Variants of a helical minibinder against FlhE

The surface that the binder covers on the bacterial flagellar protein FlhE is made mostly of β-strands, with small contributions from loops and a helix. It presents small and hydrophobic side chains alongside polar and charged ones.

Target sequence: MVMAAAVLLGAFGAVPSVQAGSAAVMMSVESVTIRERGEWYTRKLAIGPAVRDSGLMAPERTRIGAIHWRYHLPSAPGEWQVMLCQASHCALLDARRGKLTLPETILATAPFSLRVYRNGRGVLAPAAQLEDIQLVLEVESLG

Starting sequence of the 69-residue binder: EEEERRRILARVARDVAAEMIAEGELPDESFVKDPEGLGRLFRELARREGREEATEAVVELWEEAEEEE

In silico complex, binder last:
Amino acid sequence: MVMAAAVLLGAFGAVPSVQAGSAAVMMSVESVTIRERGEWYTRKLAIGPAVRDSGLMAPERTRIGAIHWRYHLPSAPGEWQVMLCQASHCALLDARRGKLTLPETILATAPFSLRVYRNGRGVLAPAAQLEDIQLVLEVESLG
Amino acid sequence: EEEERRRILARVARDVAAEMIAEGELPDESFVKDPEGLGRLFRELARREGREEATEAVVELWEEAEEEE
Repeated sequence: MVMAAAVLLGAFGAVPSVQAGSAAVMMSVESVTIRERGEWYTRKLAIGPAVRDSGLMAPERTRIGAIHWRYHLPSAPGEWQVMLCQASHCALLDARRGKLTLPETILATAPFSLRVYRNGRGVLAPAAQLEDIQLVLEVESLG
Repeated sequence: EEEERRRILARVARDVAAEMIAEGELPDESFVKDPEGLGRLFRELARREGREEATEAVVELWEEAEEEE
């Protein structure tokens, strides 16, 4: 009995390390309907609200360290450009899933958007959908 | 090794999620598509393992769970 308790105490090295303010916040993004080639379609990302709704942190005091993303598009590789933009800085999302690491200065209140473009010209029939859009945000409280 | 650590964290997250499903705390395996479901898992993992480990574990589980389709 006492020895079993000692084994549990011996697992203190395996006790989770505590890092103040770290968290993972998931959000889903409303699908984007693409009706024409050659046109940019933009979806604002409600990251601040998602962080606030998590109840874990106030977005005004929350830094985003990384964004993990996933989406689905019809499989016509090379014909689509999907970008994740923070203000005027955009990163190409050239696979249906990935990770983007952010500068340490980016707050959850920063403006983010998702942009999608189908190469070419003319109407898409049927319209395409950028869908099943999910983000997991690695965030940290500033204190 | 970082890959081994990630595999271990994902396994822990899967085991905790399965336990929560069995106890009715999560509805079913589709919880990974629901912010509330993933949030419940994060909070339980943070309680058991700490916030840093929970963050990594949830991310790894979420990334592994995309399949299938």

All structures and binding effects described here are inferred by computation, not observed experimentally. Each variant is made from, and compared with, the best design so far, called the template. Mutations always refer to the binder and are carried forward only where stated.

The mutation p.Arg51Gln is predicted to be deleterious. Arg51, in the binder's third helix, rests against target Ser22, and with glutamine there the complex cannot be modelled reliably. The shorter side chain may not reach this edge of the site.

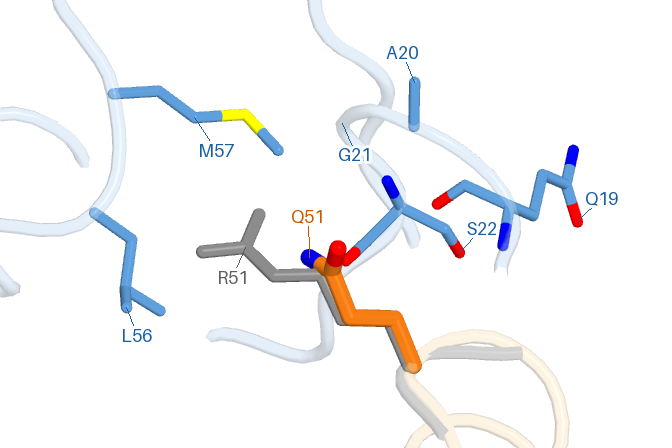
Mutation p.Arg51Gln overlaid on the template's pose near target Gly21, Ser22 and Leu56, with the old side chain gray, the new one orange and target residues blue. The close-ups each come from a single predicted structure, whose polar contacts are dashed; some don't hold up in repeat predictions, and the text doesn't count them.

The variant p.Leu38Pro + p.Glu66Arg underperforms severely in silico. In the template, Leu38 of helix 2 lies against target Met26, while Glu66 of helix 3 forms salt bridges with target Arg70 and Arg97. The variant has no dependable placement. Proline could distort its helix and arginine could repel the target's arginines, but the two effects cannot be separated.

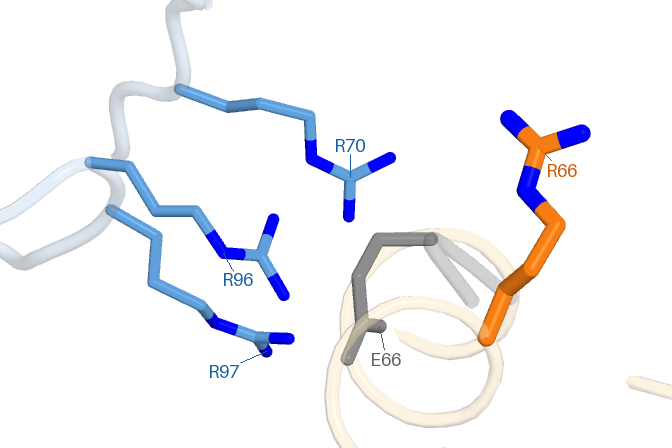
Mutation p.Glu66Arg on the template's pose, with target Arg70, Arg96 and Arg97.

For p.Phe42Met, the prediction is strongly deleterious. The aromatic ring of Phe42, in binder helix 2, covers target Ala23 and Leu56, and without it the binding mode becomes uncertain. Methionine is also hydrophobic, which suggests that this patch favors the breadth and rigidity of a ring.

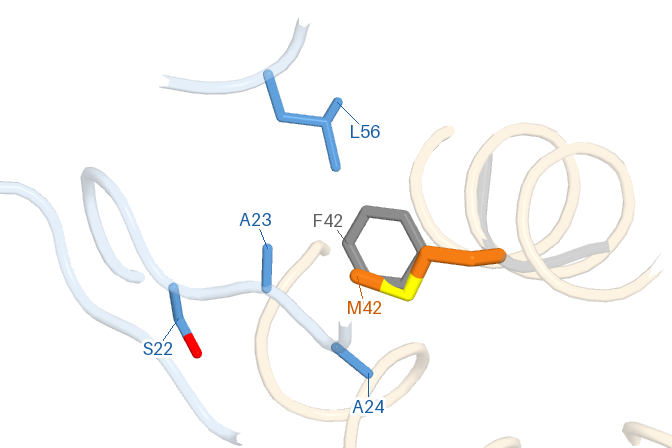
Mutation p.Phe42Met on the template's pose, beside target Ala23 and Leu56.

Combining p.Arg5Val + p.Val58Leu gives a design that greatly underperforms in silico. Arg5, in binder helix 1, has no lasting target contact, whereas Val58 of helix 3 touches target Ala24. No trustworthy complex emerges. Leucine may crowd the close approach to the strand, although an effect of Val5 on the binder's fold is also possible.

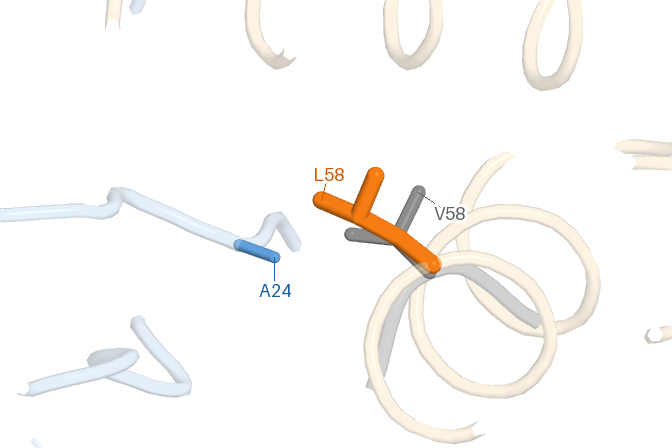
Mutation p.Val58Leu next to target Ala24.

The variant p.Trp62Lys + p.Glu63Lys + p.Glu67Arg is predicted to be highly deleterious. In the template's third helix, Trp62 nestles against target His68, Trp69, Arg70, Gln134 and Val136, and hydrogen-bonds to Gln134. Binder Glu63 hydrogen-bonds to target His68 and has a backbone hydrogen bond with target Arg97, which also pairs with binder Glu67. The variant cannot be placed with confidence, plausibly because it both removes a large ring and brings positive charges to a basic surface.

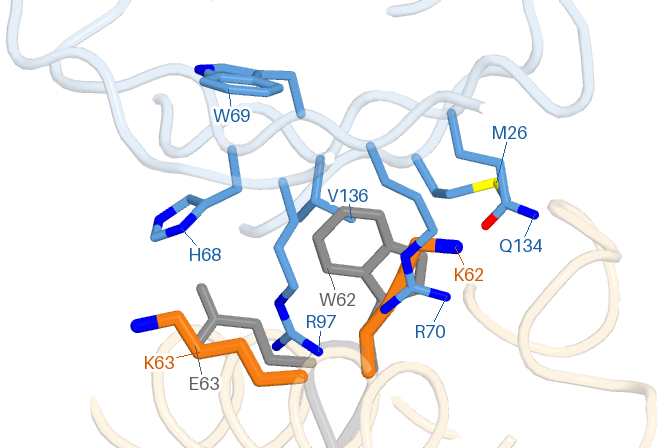
Mutations p.Trp62Lys + p.Glu63Lys on the template's pose, with target His68, Arg70, Arg97 and Gln134.

For p.Glu49Gln + p.Glu53Met + p.Glu66Asp, a neutral outcome is predicted. Binder positions 49 and 53 make no persistent target contact before or after. The shorter Asp66 keeps the salt bridges to target Arg70 and Arg97 but no longer lies against Arg97, where binder Glu67 now packs instead. This exchange may explain why so little changes.

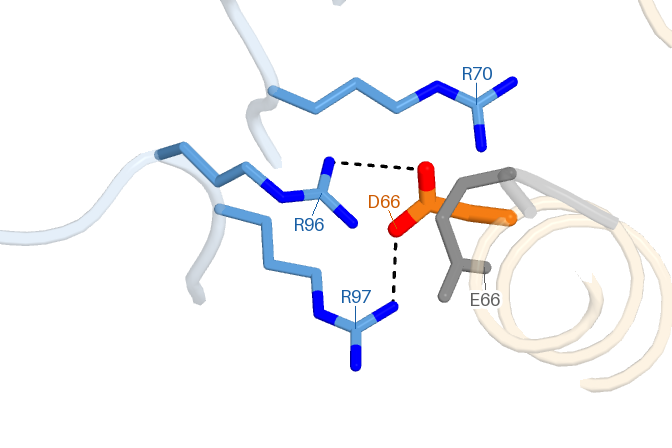
Mutation p.Glu66Asp facing target Arg70, Arg96 and Arg97.

The mutation p.Glu49Leu is likewise predicted to be neutral. Neither side chain at this position in binder helix 2 engages the target consistently, so trading a charge for a hydrophobic group appears to matter little.

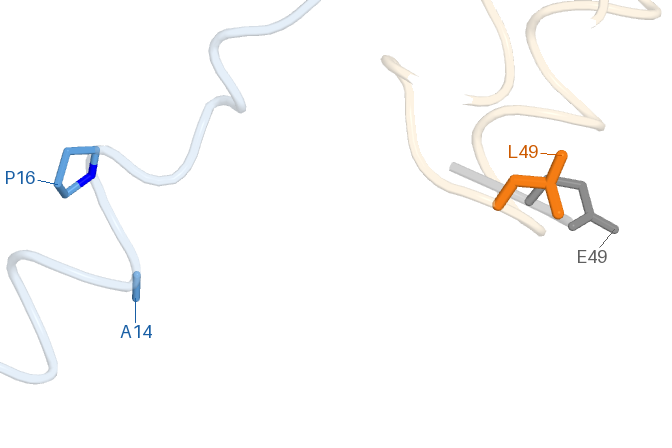
Mutation p.Glu49Leu, with target Ala14 and Pro16.

With p.Leu38Asp + p.Glu63Met + p.Glu66Asp, the binder underperforms markedly in silico, and its position on the target is unresolved. Asp38 would put a charge where leucine met the nonpolar target Met26, and Met63 cannot reproduce the glutamate's hydrogen bond to target His68. Because Asp66 is tolerated in an earlier combination, the other two mutations are the likelier causes.

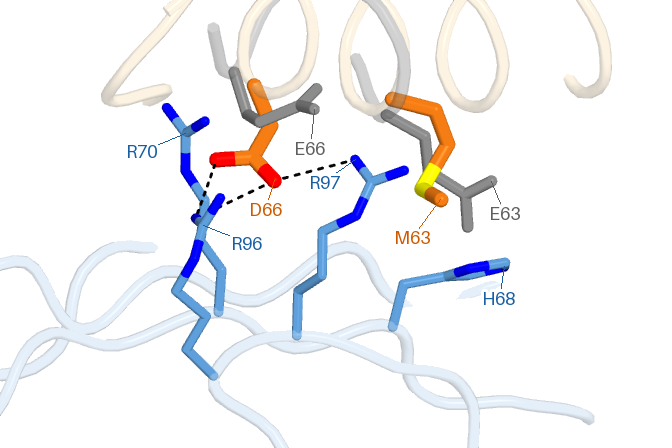
Mutations p.Glu63Met + p.Glu66Asp near target His68, Arg70 and Arg97.

The pair p.Val58Met + p.Val59Gln is predicted to be strongly deleterious. These neighboring valines of binder helix 3 sit against target Ala24 and His68, respectively. Their replacements yield no convincing bound arrangement, perhaps because longer side chains hold the helix away from the sheet.

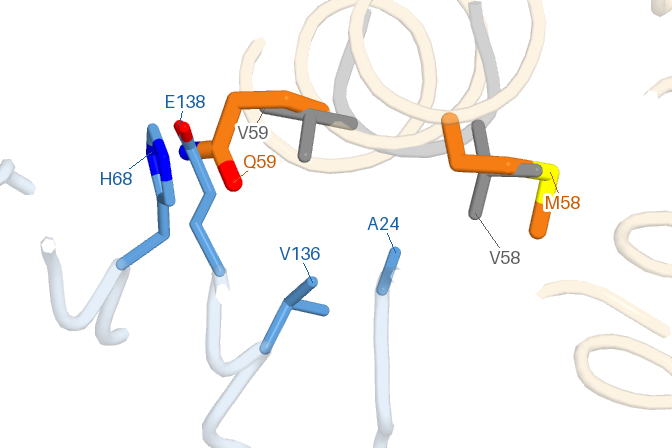
Mutations p.Val58Met + p.Val59Gln on the template's pose, with target Ala24, His68, Val136 and Glu138.

A binder carrying p.Glu53Asp + p.Glu63Ala + p.Glu66Phe underperforms heavily in silico. Binder Glu53 has no sustained target contact, but Glu63 hydrogen-bonds to target His68 and Glu66 pairs with target Arg70 and Arg97. How the variant sits on the target is unclear. Alanine removes the acidic side chain at position 63, and a bulky ring at 66 may fit poorly beside the arginines, although no single mutation can be blamed.

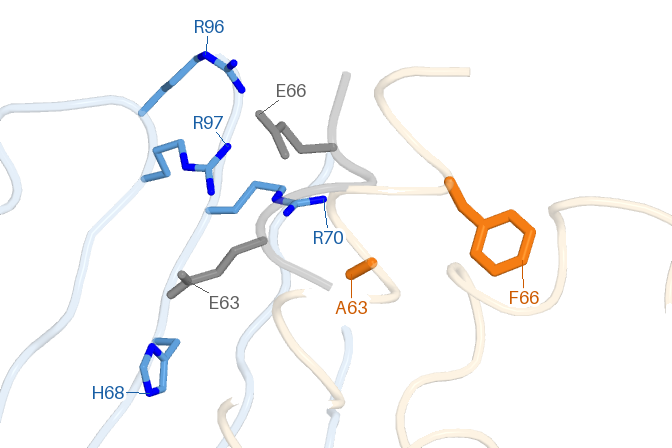
Mutations p.Glu63Ala + p.Glu66Phe on the template's pose, with target His68, Arg70, Arg96 and Arg97.

The pair p.Leu38Phe + p.Val59Thr outperforms the template by a wide margin in silico. Where Leu38 reached only target Met26, Phe38 spreads over target Ala24, Val25, Met26 and Val136. Thr59 keeps the contact with target His68, while binder Val58 loses its contact with Ala24. Broader hydrophobic packing by the ring is a plausible explanation, although neither mutation is tested alone. Both pass into the new template.

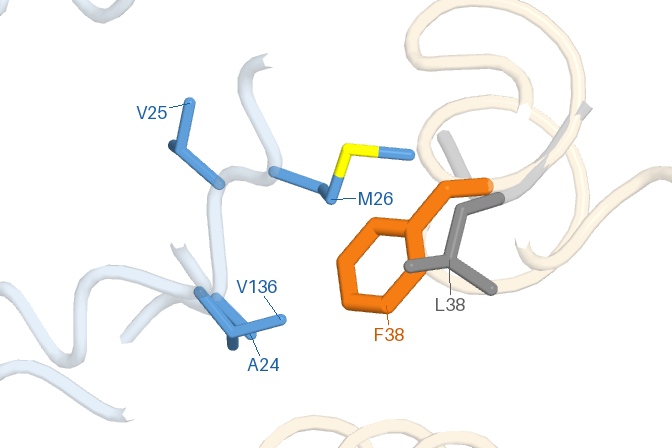
Mutation p.Leu38Phe among target Ala24, Val25, Met26 and Val136.

The variant p.Arg51Leu + p.Trp62Ser is predicted to be severely deleterious. It replaces the arginine that rests on target Ser22 and the indole that spans the area around target His68 and Val136. No reliable complex is obtained. Serine is probably too small to fill that space, and the loss of Arg51 may add to the cost.

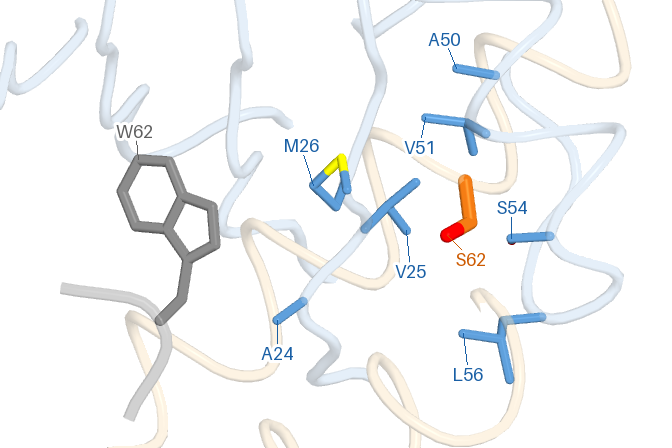
Mutation p.Trp62Ser on the template's pose, with target Ala24, Met26, Ser54 and Leu56.

The variant p.Glu1Ser + p.Thr59Val + p.Glu66Asp outperforms the template in silico. Binder residue 1 has no stable target contact in either form, and the restored Val59 still meets target His68. Asp66 gives up packing against target Arg97 but retains this template's salt bridges to target Arg70, Arg96 and Arg97. Binder Thr55 also gains a contact with target Glu138. These small shifts do not single out a cause. All three mutations are carried forward.

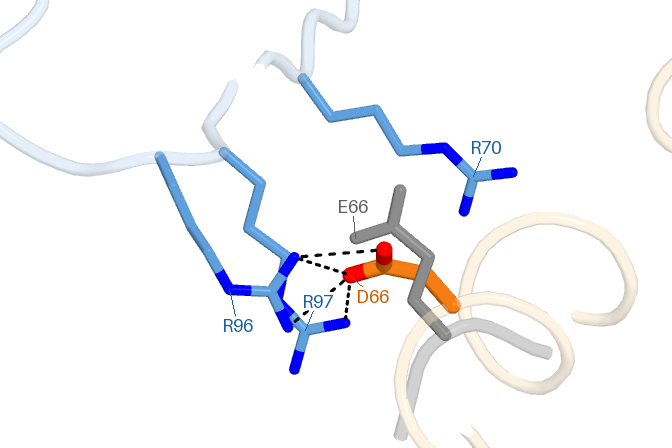
Mutation p.Glu66Asp alongside target Arg70, Arg96 and Arg97.

For p.Pro35Gln + p.Trp62Leu, the predicted effect is highly deleterious. Pro35, in binder helix 2, leans on target Met26. In this template, Trp62 adds a backbone hydrogen bond with target Arg70 to its packing and its bond to target Gln134. The variant's placement is uncertain, and lost nonpolar contact at either position could be responsible.

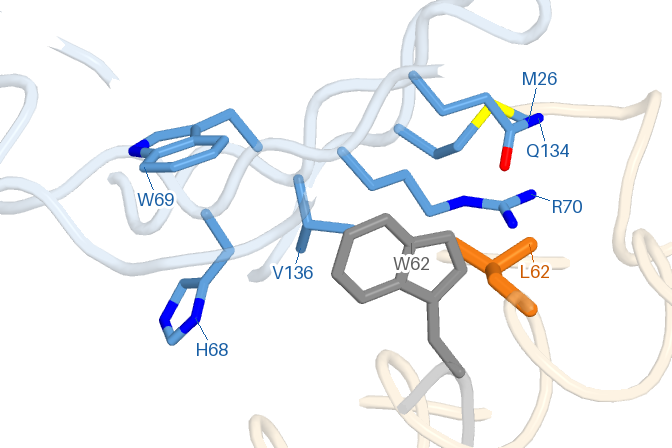
Mutation p.Trp62Leu with target Met26, His68, Arg70 and Val136.

In silico, p.Arg51Gln + p.Trp62Lys underperforms by a large margin. The template's Arg51 touches target Gly21 and Ser22, and glutamine there is already unfavorable in the starting design. Lys62 would also set a flexible cation beside target Arg70 in place of a flat ring. Both may contribute to the lack of a well-defined complex.

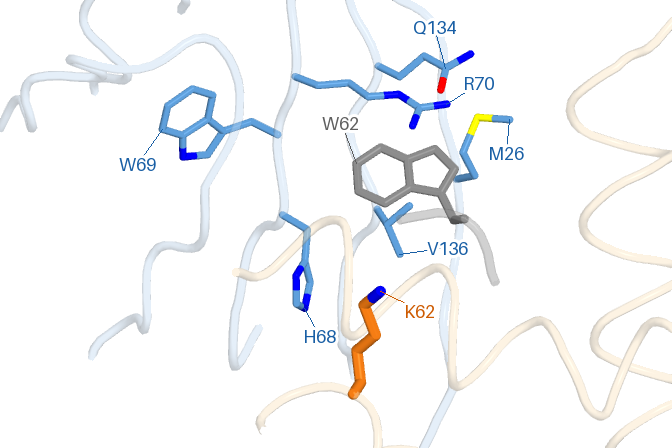
Mutation p.Trp62Lys on the template's pose, near target His68, Trp69, Arg70 and Gln134.

The combination p.Arg43Phe + p.Val59Thr is predicted to be strongly deleterious. Arg43, in binder helix 2, hydrogen-bonds to the backbone of target Ser54 and lies along target Leu56. The variant gives no credible binding mode. Since Thr59 preserves the contact with target His68 in an earlier template, suspicion falls mainly on phenylalanine, whose side chain cannot donate that hydrogen bond.

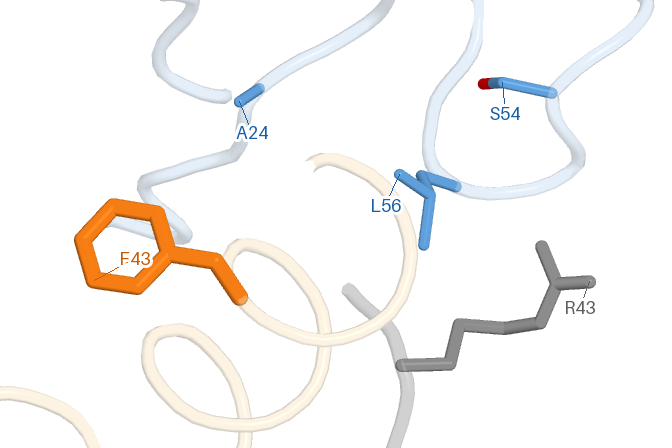
Mutation p.Arg43Phe on the template's pose, with target Ala24, Ser54 and Leu56.

The variant p.Asp34Ala + p.Glu63Asp + p.Glu67Lys roughly matches the template in silico. Binder loop residue 34 only grazes target Met26 in either form. Asp63 keeps the backbone hydrogen bond with target Arg97 and adds a salt bridge to it, whereas Lys67 replaces a salt bridge with a like charge beside the same arginine. Binder Trp62 loses its backbone bond with target Arg70. The gains and losses may cancel.

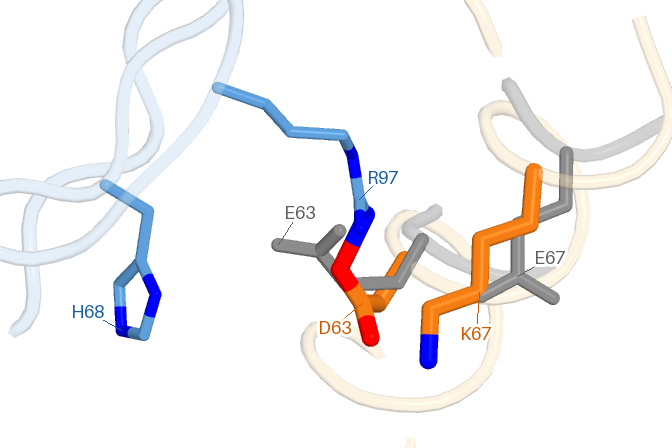
Mutations p.Glu63Asp + p.Glu67Lys beside target His68 and Arg97.

On its own, p.Trp62Leu is predicted to be severely deleterious, and the binder can no longer be positioned reliably. This variant isolates the importance of the tryptophan. Leucine is hydrophobic, but it presumably cannot cover target His68, Trp69, Arg70 and Val136 together, and its side chain offers no hydrogen bond to target Gln134.

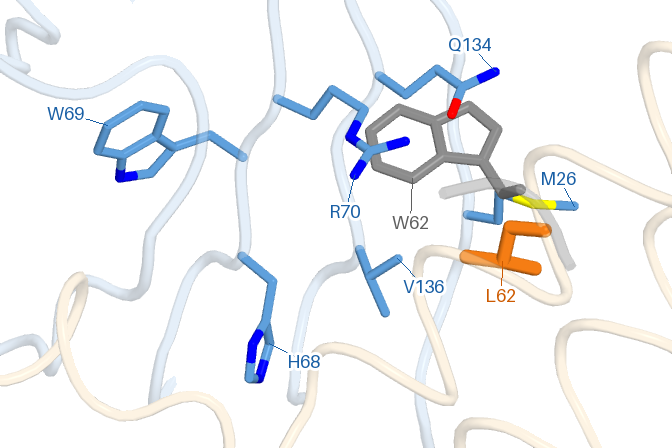
Mutation p.Trp62Leu among target His68, Trp69, Arg70, Gln134 and Val136.

The mutation p.Asp66Val is predicted to be beneficial. Val66 still packs against target Arg70 but gives up the salt bridges to target Arg70, Arg96 and Arg97. Binder Glu69 now pairs with Arg70, and binder Val32 gains a backbone hydrogen bond with target Gln134. Meanwhile, binder Trp62 loses its backbone bond with Arg70 and its packing against Gln134, and binder Glu63 loses its backbone bond with Arg97. The new contacts may outweigh these losses, and a charge at position 66 appears dispensable. Val66 is retained.

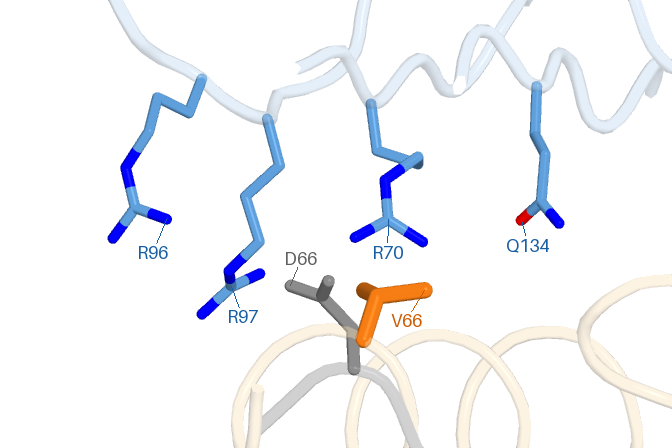
Mutation p.Asp66Val with target Arg70, Arg96, Arg97 and Gln134.

The best design overall therefore differs from the start by p.Glu1Ser + p.Leu38Phe + p.Glu66Val. It greatly outperforms the starting design in silico, and its interface is modelled with confidence.

Final sequence: SEEERRRILARVARDVAAEMIAEGELPDESFVKDPEGFGRLFRELARREGREEATEAVVELWEEAVEEE

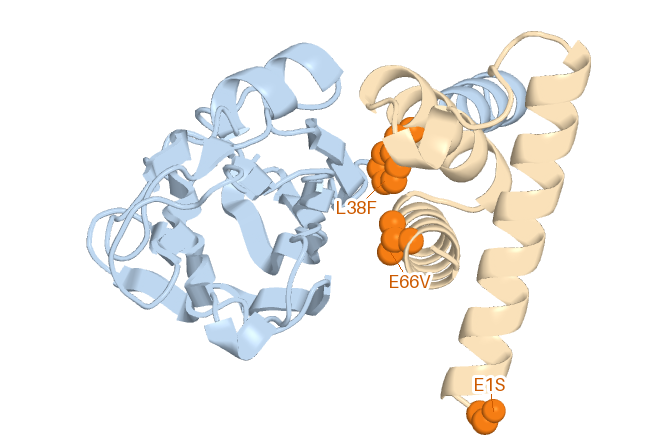
The final complex, with FlhE pale blue, the binder pale orange and the side chains that differ from the start as orange spheres.

The predictions favor a binder that lays aromatic side chains across the strands of FlhE. Trp62 covers the area around target His68 and Val136 and hydrogen-bonds to target Gln134, Phe42 covers target Ala23 and Leu56, and Phe38 spans target Ala24 to Met26 and Val136. Single mutations support the first two, while the case for Phe38 rests on a combined variant. At the rim, the models prefer arginine at binder position 51, beside target Ser22, and probably at position 43, where it reaches the backbone of target Ser54. Compact side chains appear to suit binder positions 58 and 59.

Near target Arg70 and Arg97, the favored binder keeps acidic residues at positions 63, 67 and 69, yet does better with valine than aspartate at 66, so more salt bridges need not mean stronger predicted binding. The predictions argue against replacing the binder's interface rings with aliphatic or polar groups. Less directly, they also disfavor proline or a negative charge at 38, longer side chains at 58 and 59, and an accumulation of positive charges opposite the target's arginines.